Fitting a nanobody to dynein light chain

The site on dynein light chain posed a problem of mixed chemistry. Hydrophobic side chains lay among serines, glutamates and exposed backbone groups, spread over helices, strands and loops. A binder had to cover the nonpolar surface while finding partners for any polar groups it shielded from water. All structures and binding outcomes described here were predicted by computer, not measured.

Target sequence: MNSESKPILKASDISDKLREEIFQITQQAISSNELERDMASTIKKQLDTQFGPTWHVIVGKNFGSYVTHEKGYFLYFYIGPLAFLVFKTA

Starting nanobody sequence: QVQLQESGGGLVQPGGSLRLSCAASGFTLSDRNMRWYRQAPGEEREFVAFINARYGITNYADSVKGRFTISRDNGKNTLYLQMNSLKPEDTAVYFCVARDGKGTYSWGQGTQVTVSS

This is the structural model for those sequences.
Amino acid sequence: MNSESKPILKASDISDKLREEIFQITQQAISSNELERDMASTIKKQLDTQFGPTWHVIVGKNFGSYVTHEKGYFLYFYIGPLAFLVFKTA
Amino acid sequence: QVQLQESGGGLVQPGGSLRLSCAASGFTLSDRNMRWYRQAPGEEREFVAFINARYGITNYADSVKGRFTISRDNGKNTLYLQMNSLKPEDTAVYFCVARDGKGTYSWGQGTQVTVSS
């Protein structure tokens, strides 16, 4: 049985290409960090560097959220039990 | 002091299976991201499989997806690699690797896997 943990999309306003880039960056952040805050920091910093500021990243198991984001720059997904909320503001 | 001891390697025919074990001491296995790497003669070490510390999130090299499964038994503080449908190109020394929060890697001694007809 293939047990690889794949992203499960929950909500988005984002291009397919940027979504896949964020998924890859997120997998790398999970690989390099043990703590949710460190994963969020890693993802945010790489997105700011690669796509320009200002990105915001929240990582956790259970949270409610309501945010304002730049059109085309919003992604909410799970990998395993972790939720990732990723969005950009001006 | 962190110590990792691999076992379970051996000689197996193509299409066969092996299960590698990595006994960890000096730390709690679920506190560290864990990996398997392999190294064939004359080649660089190659990533094989990953399991996340707290949440058990897994990832695999493309060359082993669908054939290898990383897992752990936290009660025994032991990491596993189940290798199915083995191919000659899987021949290598397999290393268990722990990564700390500073990015420092601790390596086991390795266990030899040989897939040969």
């Amino acid at each position: 049985m293939n047990s690889e943990s794949k992203p499960i999309l929950k909500a988005s306003d984002i291009s397919d290409k940027l979504r896949e880039e964020i998924f890859q960056i997120t997998q790398q952040a999970i690989s390099s960090n043990e703590l949710e805050r460190d994963m969020a920091s890693t993802i945010k910093k790489q997105l700011d560097t690669q796509f320009g500021p200002t990105w915001h990243v929240i990582v956790g198991k259970n949270f409610g959220s309501y945010v304002t984001h730049e059109k085309g720059y919003f992604l909410y997904f799970y990998i395993g039990p972790l939720a990732f909320l990723v969005f950009k503001t001006a | 002091q962190v110590q990792l001891q691999e076992s379970g390697g051996g000689l197996v025919q193509p299409g066969g299976s092996l299960r590698l074990s990595c006994a960890a001491s000096g730390f709690t296995l679920s506190d560290r991201n864990m990996r398997w790497y392999r190294q064939a003669p004359g080649e660089e070490r190659e990533f094989v499989a990953f399991i996340n510390a707290r949440y058990g999130i897994t990832n695999y090299a493309d060359s082993v997806k669908g054939r290898f499964t990383i897992s752990r038994d936290n009660g025994k503080n032991t990491l596993y690699l189940q290798m199915n449908s083995l191919k000659p190109e899987d021949t290598a020394v397999y290393f268990c690797v722990a990564r700390d929060g500073k990015g420092t890697y601790s390596w086991g001694q390795g266990t030899q896997v040989t897939v040969s007809s």

Residues are numbered sequentially along each chain, not by an antibody scheme. Of the nanobody's binding loops, CDR1 initially met target I30, S31, N33 and E34, and CDR3 touched target S32. CDR2 stretched from target E36 across I30, I79 and L82 to the target's N-terminal segment, which the nanobody framework also contacted.

Per the model, the first design, R32N/N33K in CDR1, probably lowered affinity for the target. Binder R32 had only grazed target E34, whereas binder N33 had hydrogen-bonded to the backbone of target I30, S31 and N33. The variant could not be placed reliably. A long lysine may have been unable to replace the compact amide, but the swaps were not tested apart.

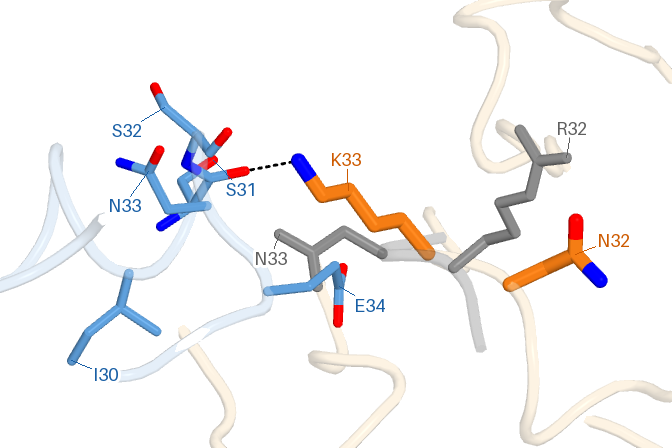
R32N/N33K beside target I30 to E34, with old side chains in gray, new ones in orange and target residues in blue. In every panel, a dashed line is a polar contact in that particular model; the text goes by what most predictions agree on, which may be fewer bonds.

The R35M/Y55D variant was predicted to bind the target worse. In the parent sequence, R35 of CDR1 hydrogen-bonded to target S31, while Y55 of CDR2 hydrogen-bonded to target E36 and lay against K61, P81 and L82. No dependable structure emerged, though putting a negative aspartate near target E36 was a plausible liability.

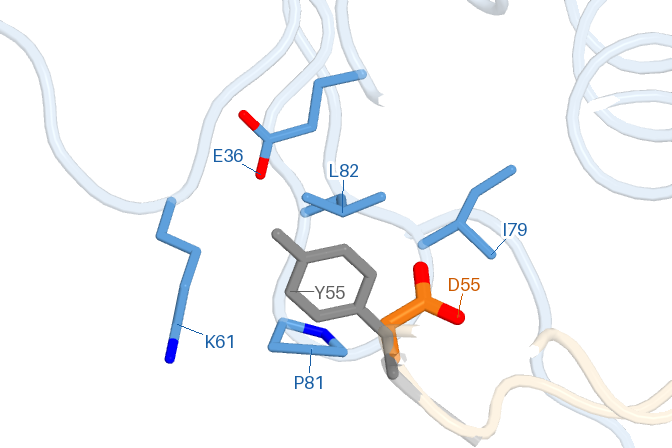
Y55D, laid onto the earlier design's pose, near target E36, K61, P81 and L82.

Binding was modelled for F50G/Y55N in CDR2, and the pair hurt it. Binder F50 had covered target I30 and S31, so this design removed aromatic rings from both that helix and the patch around target P81. Lost packing was a likely cause, although the variant's position remained uncertain.

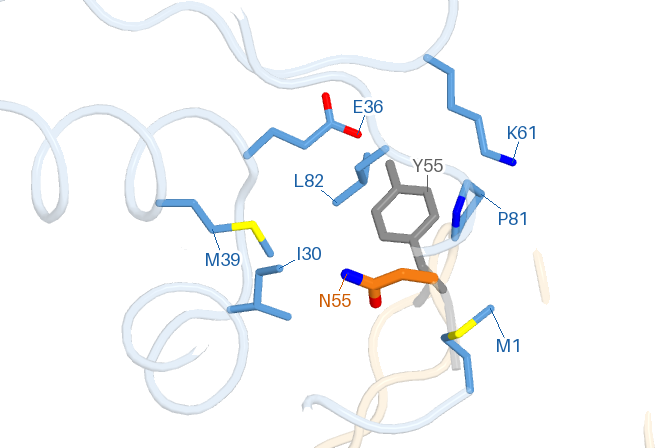
Y55N among target I30, E36, M39, K61, P81 and L82.

According to the model, T58V in CDR2 probably raised affinity greatly, and this design became the parent sequence. Threonine had hydrogen-bonded to the backbone of target S3 and S5. Valine gave up those side-chain bonds, kept the main-chain bonds to S5 and packed against target N2 and E4. Binder N59 and Y60 gained hydrogen bonds to the same segment, while binder K65 lost its salt bridge to E4. Exchanging a hydroxyl for a methyl apparently let the target's N-terminus settle more favorably.

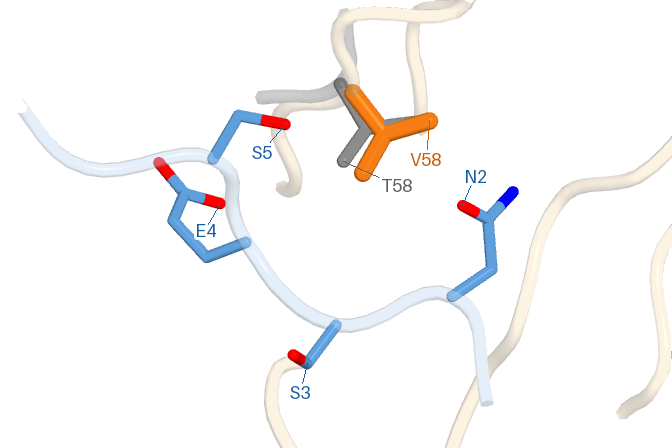
T58V alongside target N2, S3, E4 and S5.

The R35Y/N59F variant was expected to bind better, and both swaps were carried forward. Binder Y35 kept a hydrogen bond to the backbone of target S31. In CDR2, F59 gave up asparagine's hydrogen bond to target E4 but extended its packing from E4 to Q27 and I30, and the salt bridge from binder K65 returned. The ring may have helped by spanning the target's N-terminal segment and helix, though this design alone could not assign the credit.

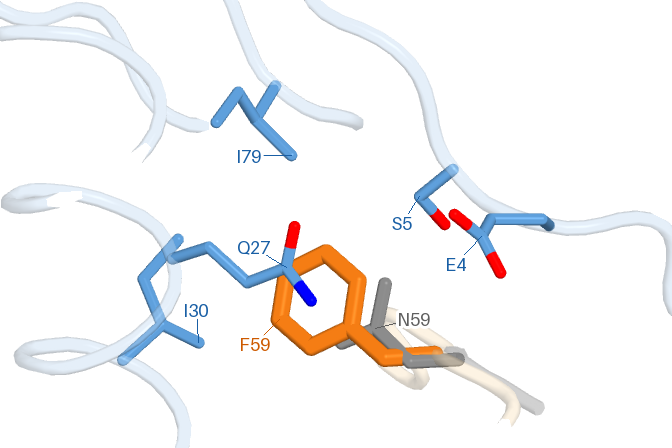
N59F with target E4, S5, Q27, I30 and I79.

Binding was computed for G101W in CDR3, which neither helped nor hurt, so the parent sequence stood. Glycine had scarcely reached target E34, and tryptophan found no lasting partner. Although binder F59 picked up a contact with target S5, the new ring seemed to lie outside the useful interface.

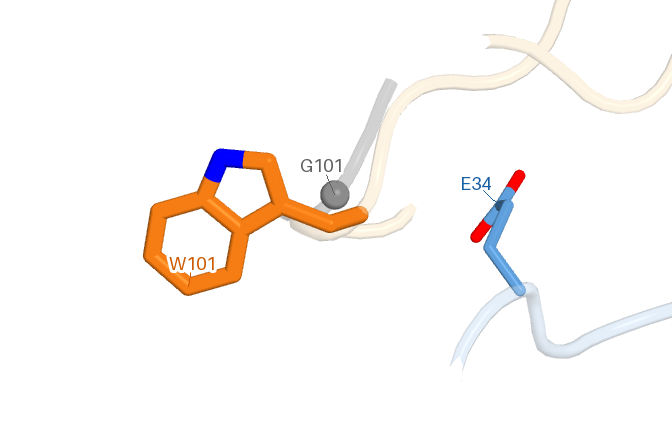
G101W and target E34.

Per the model, V58T/F59N probably lowered affinity sharply. Restoring these starting residues removed the valine that had met target N2 and E4 and the ring that had reached Q27 and I30, and no trustworthy pose remained. Binder Y35 was still present, so it evidently could not sustain the earlier gains alone.

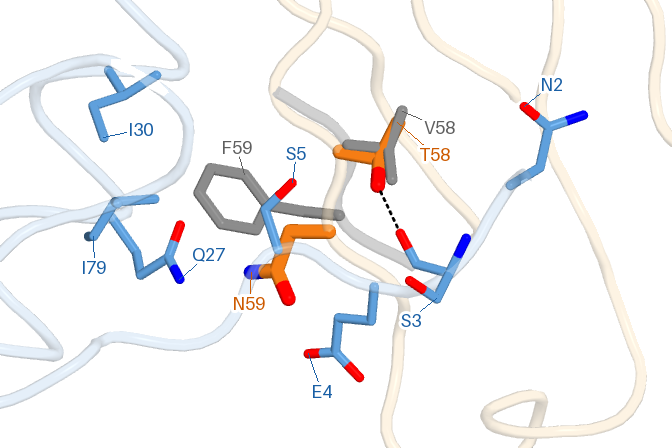
V58T/F59N near target N2 to S5, Q27 and I30.

For the Y55H/F59L variant, the prediction was weaker binding. Binder H55 preserved the hydrogen bond to target E36 and the packing against P81 and L82, but no longer packed against E36 or K61. Binder L59 retained only target Q27. Each smaller side chain covered less of the target, and either could have been responsible.

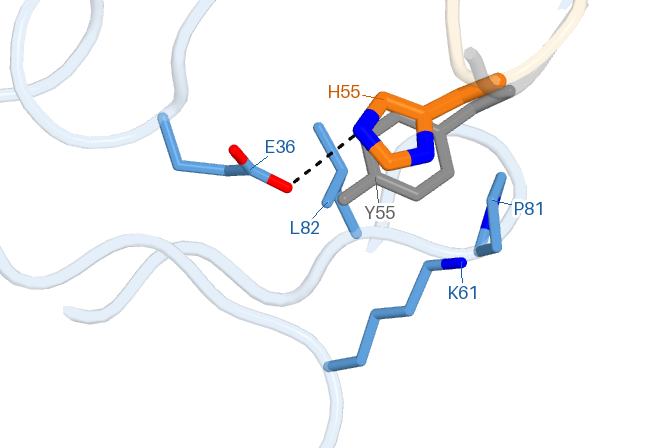
Y55H beside target E36, K61, P81 and L82.

Binding was evaluated for Y55R/G101R, which hurt predicted affinity badly. Binder R55 formed a salt bridge with target E36 but also brought its positive charge close to target K61, while binder R101 merely brushed E34. Binder V58, Y60 and I70 also lost contacts with target N2. Repulsion and a loosened N-terminus may have outweighed the new charge pair.

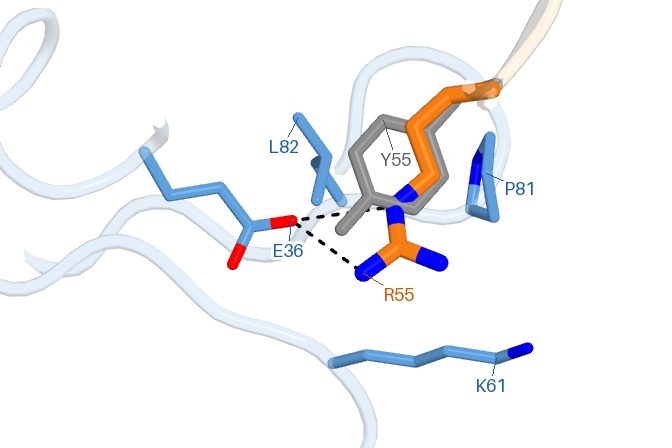
Y55R with target E36, K61, P81 and L82.

The model indicated that F59V probably caused a large drop in affinity. Valine touched target Q27 but lost the ring's contacts with E4 and I30. Because this swap came alone, it showed that F59 mattered in its own right, and suggested that hydrophobicity was insufficient without the reach of a broad side chain.

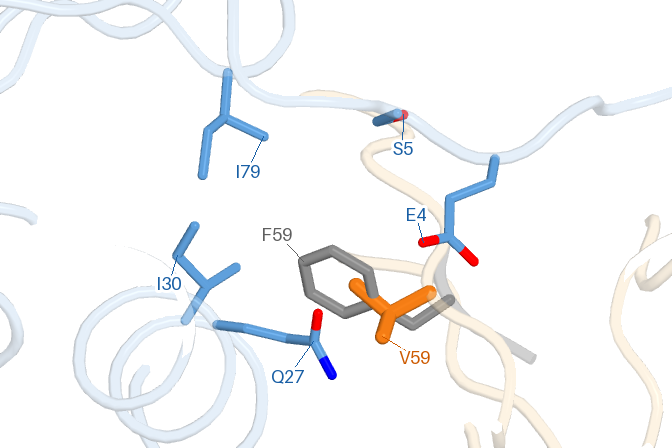
F59V among target E4, S5, Q27, I30 and I79.

The F50I/D100E variant was predicted to bind better and became the parent sequence. Binder I50 still rested on target S31 but no longer on I30, and E100 in CDR3 lost aspartate's marginal contact with target E34. Elsewhere, binder F59 gained packing against target S5, and binder R99 against E34. The swapped residues' own contacts did not explain the gain, which may have come from these neighboring adjustments.

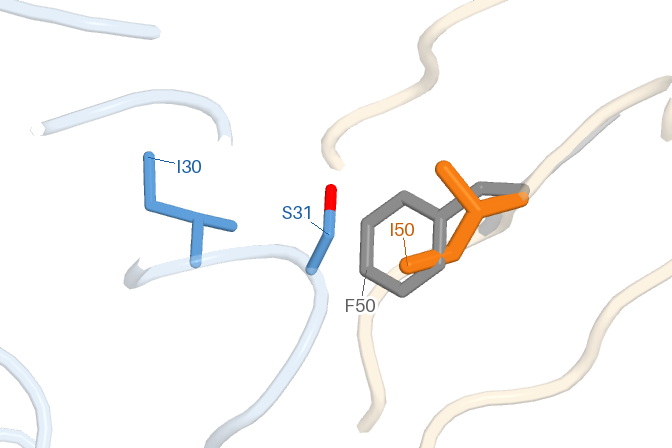
F50I next to target I30 and S31.

When binding was modelled for R32K/I57F, the swaps hurt it. Binder K32, like arginine, hardly touched target E34. In CDR2, F57 kept isoleucine's contacts with target I30, I79 and L82 and added S5 and P81. Touching more residues thus did not ensure a better design, perhaps because the ring crowded a patch that isoleucine already fitted.

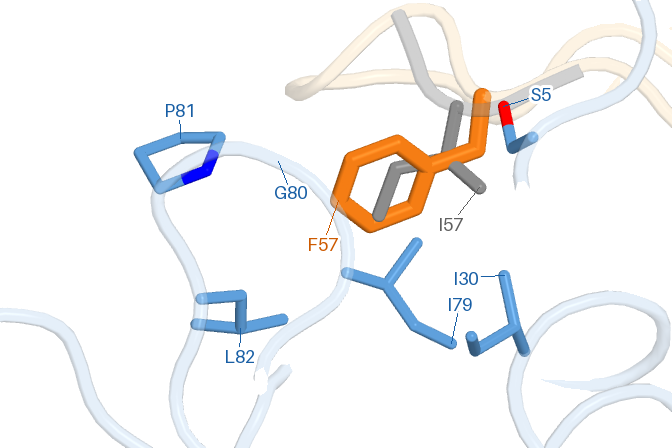
I57F with target S5, I30, I79, P81 and L82.

Per the model, Y55P/I57M probably weakened binding severely. The complex could not be modelled with confidence, so the new contacts were unknown. Proline constrains the backbone and could not have supplied tyrosine's hydrogen bond to target E36, while flexible methionine may have suited target I30, I79 and L82 less well than isoleucine.

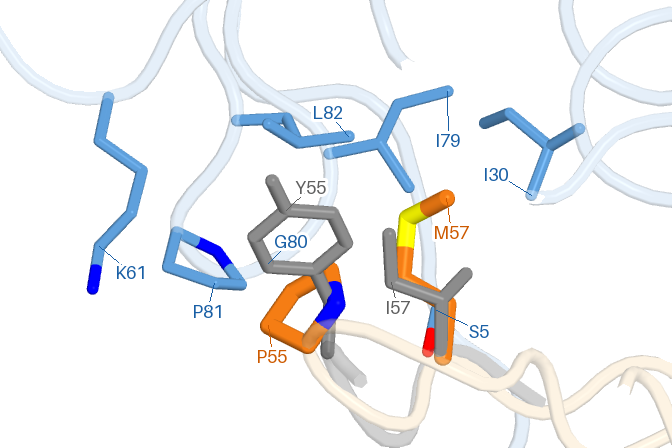
Y55P/I57M, laid onto the earlier design's pose, near target I30, K61, I79, P81 and L82.

The F59N/R99T variant was expected to bind far worse. It removed the ring lying across target E4, S5, Q27 and I30, along with the CDR3 arginine that had hydrogen-bonded to the backbone of target S32 and formed a salt bridge with E34. No reliable pose was found. Since replacing F59 had already proved costly alone, the share due to R99T remained unclear.

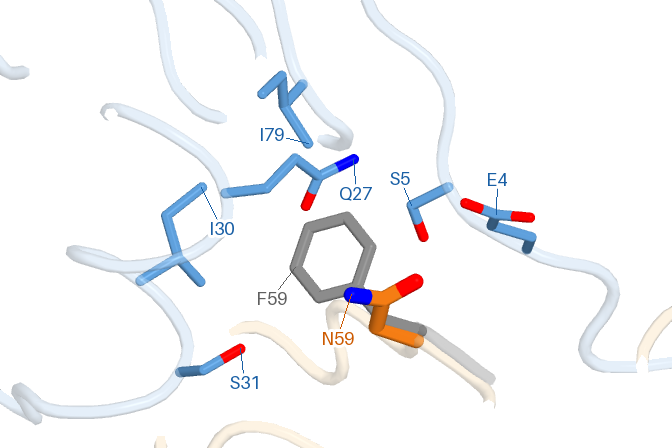
F59N near target E4, S5, Q27, I30 and S31.

Binding was computed for N33S in CDR1, which hurt it greatly. Serine hydrogen-bonded to target E34 but lost asparagine's bonds to the backbone of target I30, S31 and N33. Binder N52, A53 and V58 also lost packing contacts, although Y55 gained one with target M39. An amide can donate and accept several hydrogen bonds, and the shorter serine probably could not span the same backbone groups.

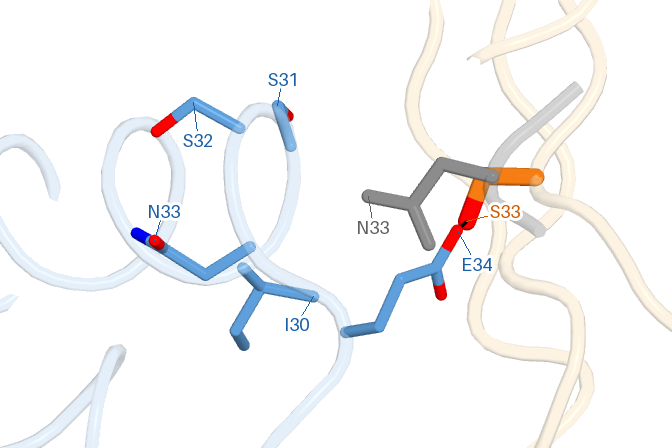
Binder swap N33S beside target I30 to E34.

According to the model, R32Y/I50T probably reduced affinity by a wide margin. Binder Y32 made no persistent contact, and T50 only skimmed target S31, where isoleucine had packed. Binder N33 lost its backbone hydrogen bond to target E34, A53 its packing there, and F59 its contact with target S5. A small polar residue at binder position 50 may have supported its neighbors poorly, but R32Y could also have contributed.

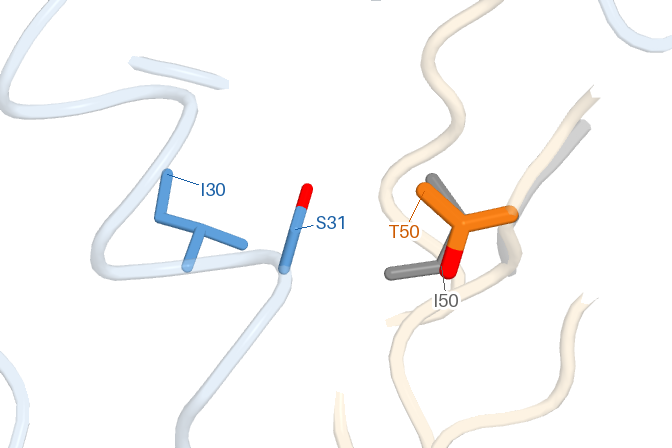
I50T next to target I30 and S31.

For the I57T variant, predicted binding was much weaker. Threonine touched target S5 and I30 but let go of I79 and L82. New hydrogen bonds from binder N52 to the backbone of target I30 and N33 did not compensate, which suggested that covering this hydrophobic patch mattered more.

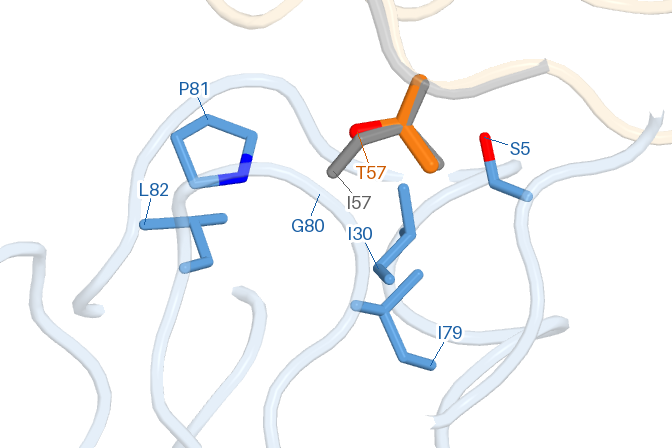
I57T with target S5, I30, I79, P81 and L82.

The best design overall was therefore R35Y/F50I/T58V/N59F/D100E. It was predicted to bind far better than the starting nanobody, and its interface was modelled with confidence.

Final sequence: QVQLQESGGGLVQPGGSLRLSCAASGFTLSDRNMYWYRQAPGEEREFVAIINARYGIVFYADSVKGRFTISRDNGKNTLYLQMNSLKPEDTAVYFCVAREGKGTYSWGQGTQVTVSS

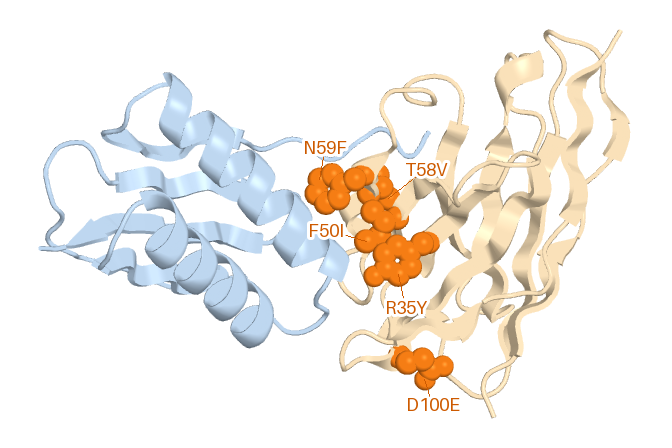
The whole final complex, with the target in pale blue, the binder in pale orange and the side chains that differ from the start as orange spheres.

Against this target, the predictions favored a nonpolar run at binder positions 57 to 59, each supported by a single swap. Isoleucine at 57 covered target I30, I79 and L82, valine at 58 lay along the target's N-terminal segment, and phenylalanine at 59 reached from that segment to target Q27 and I30. They also favored asparagine at binder position 33, bonded to the target backbone. Less directly, paired swaps supported tyrosine at binder position 55, against target E36, K61, P81 and L82, and a hydrophobic residue such as isoleucine at 50. Binder Y35, Y60, K65, I70 and R99 supplied further polar contacts whose separate worth was not established.

The predictions disfavored threonine at binder position 57 or 58, smaller side chains at 59 and serine at 33. Designs that included a charge at 55, an aromatic ring at 57, or glycine or threonine at 50 also fared worse, though always with a second swap present. Added bulk at the peripheral binder position 101 brought no predicted benefit.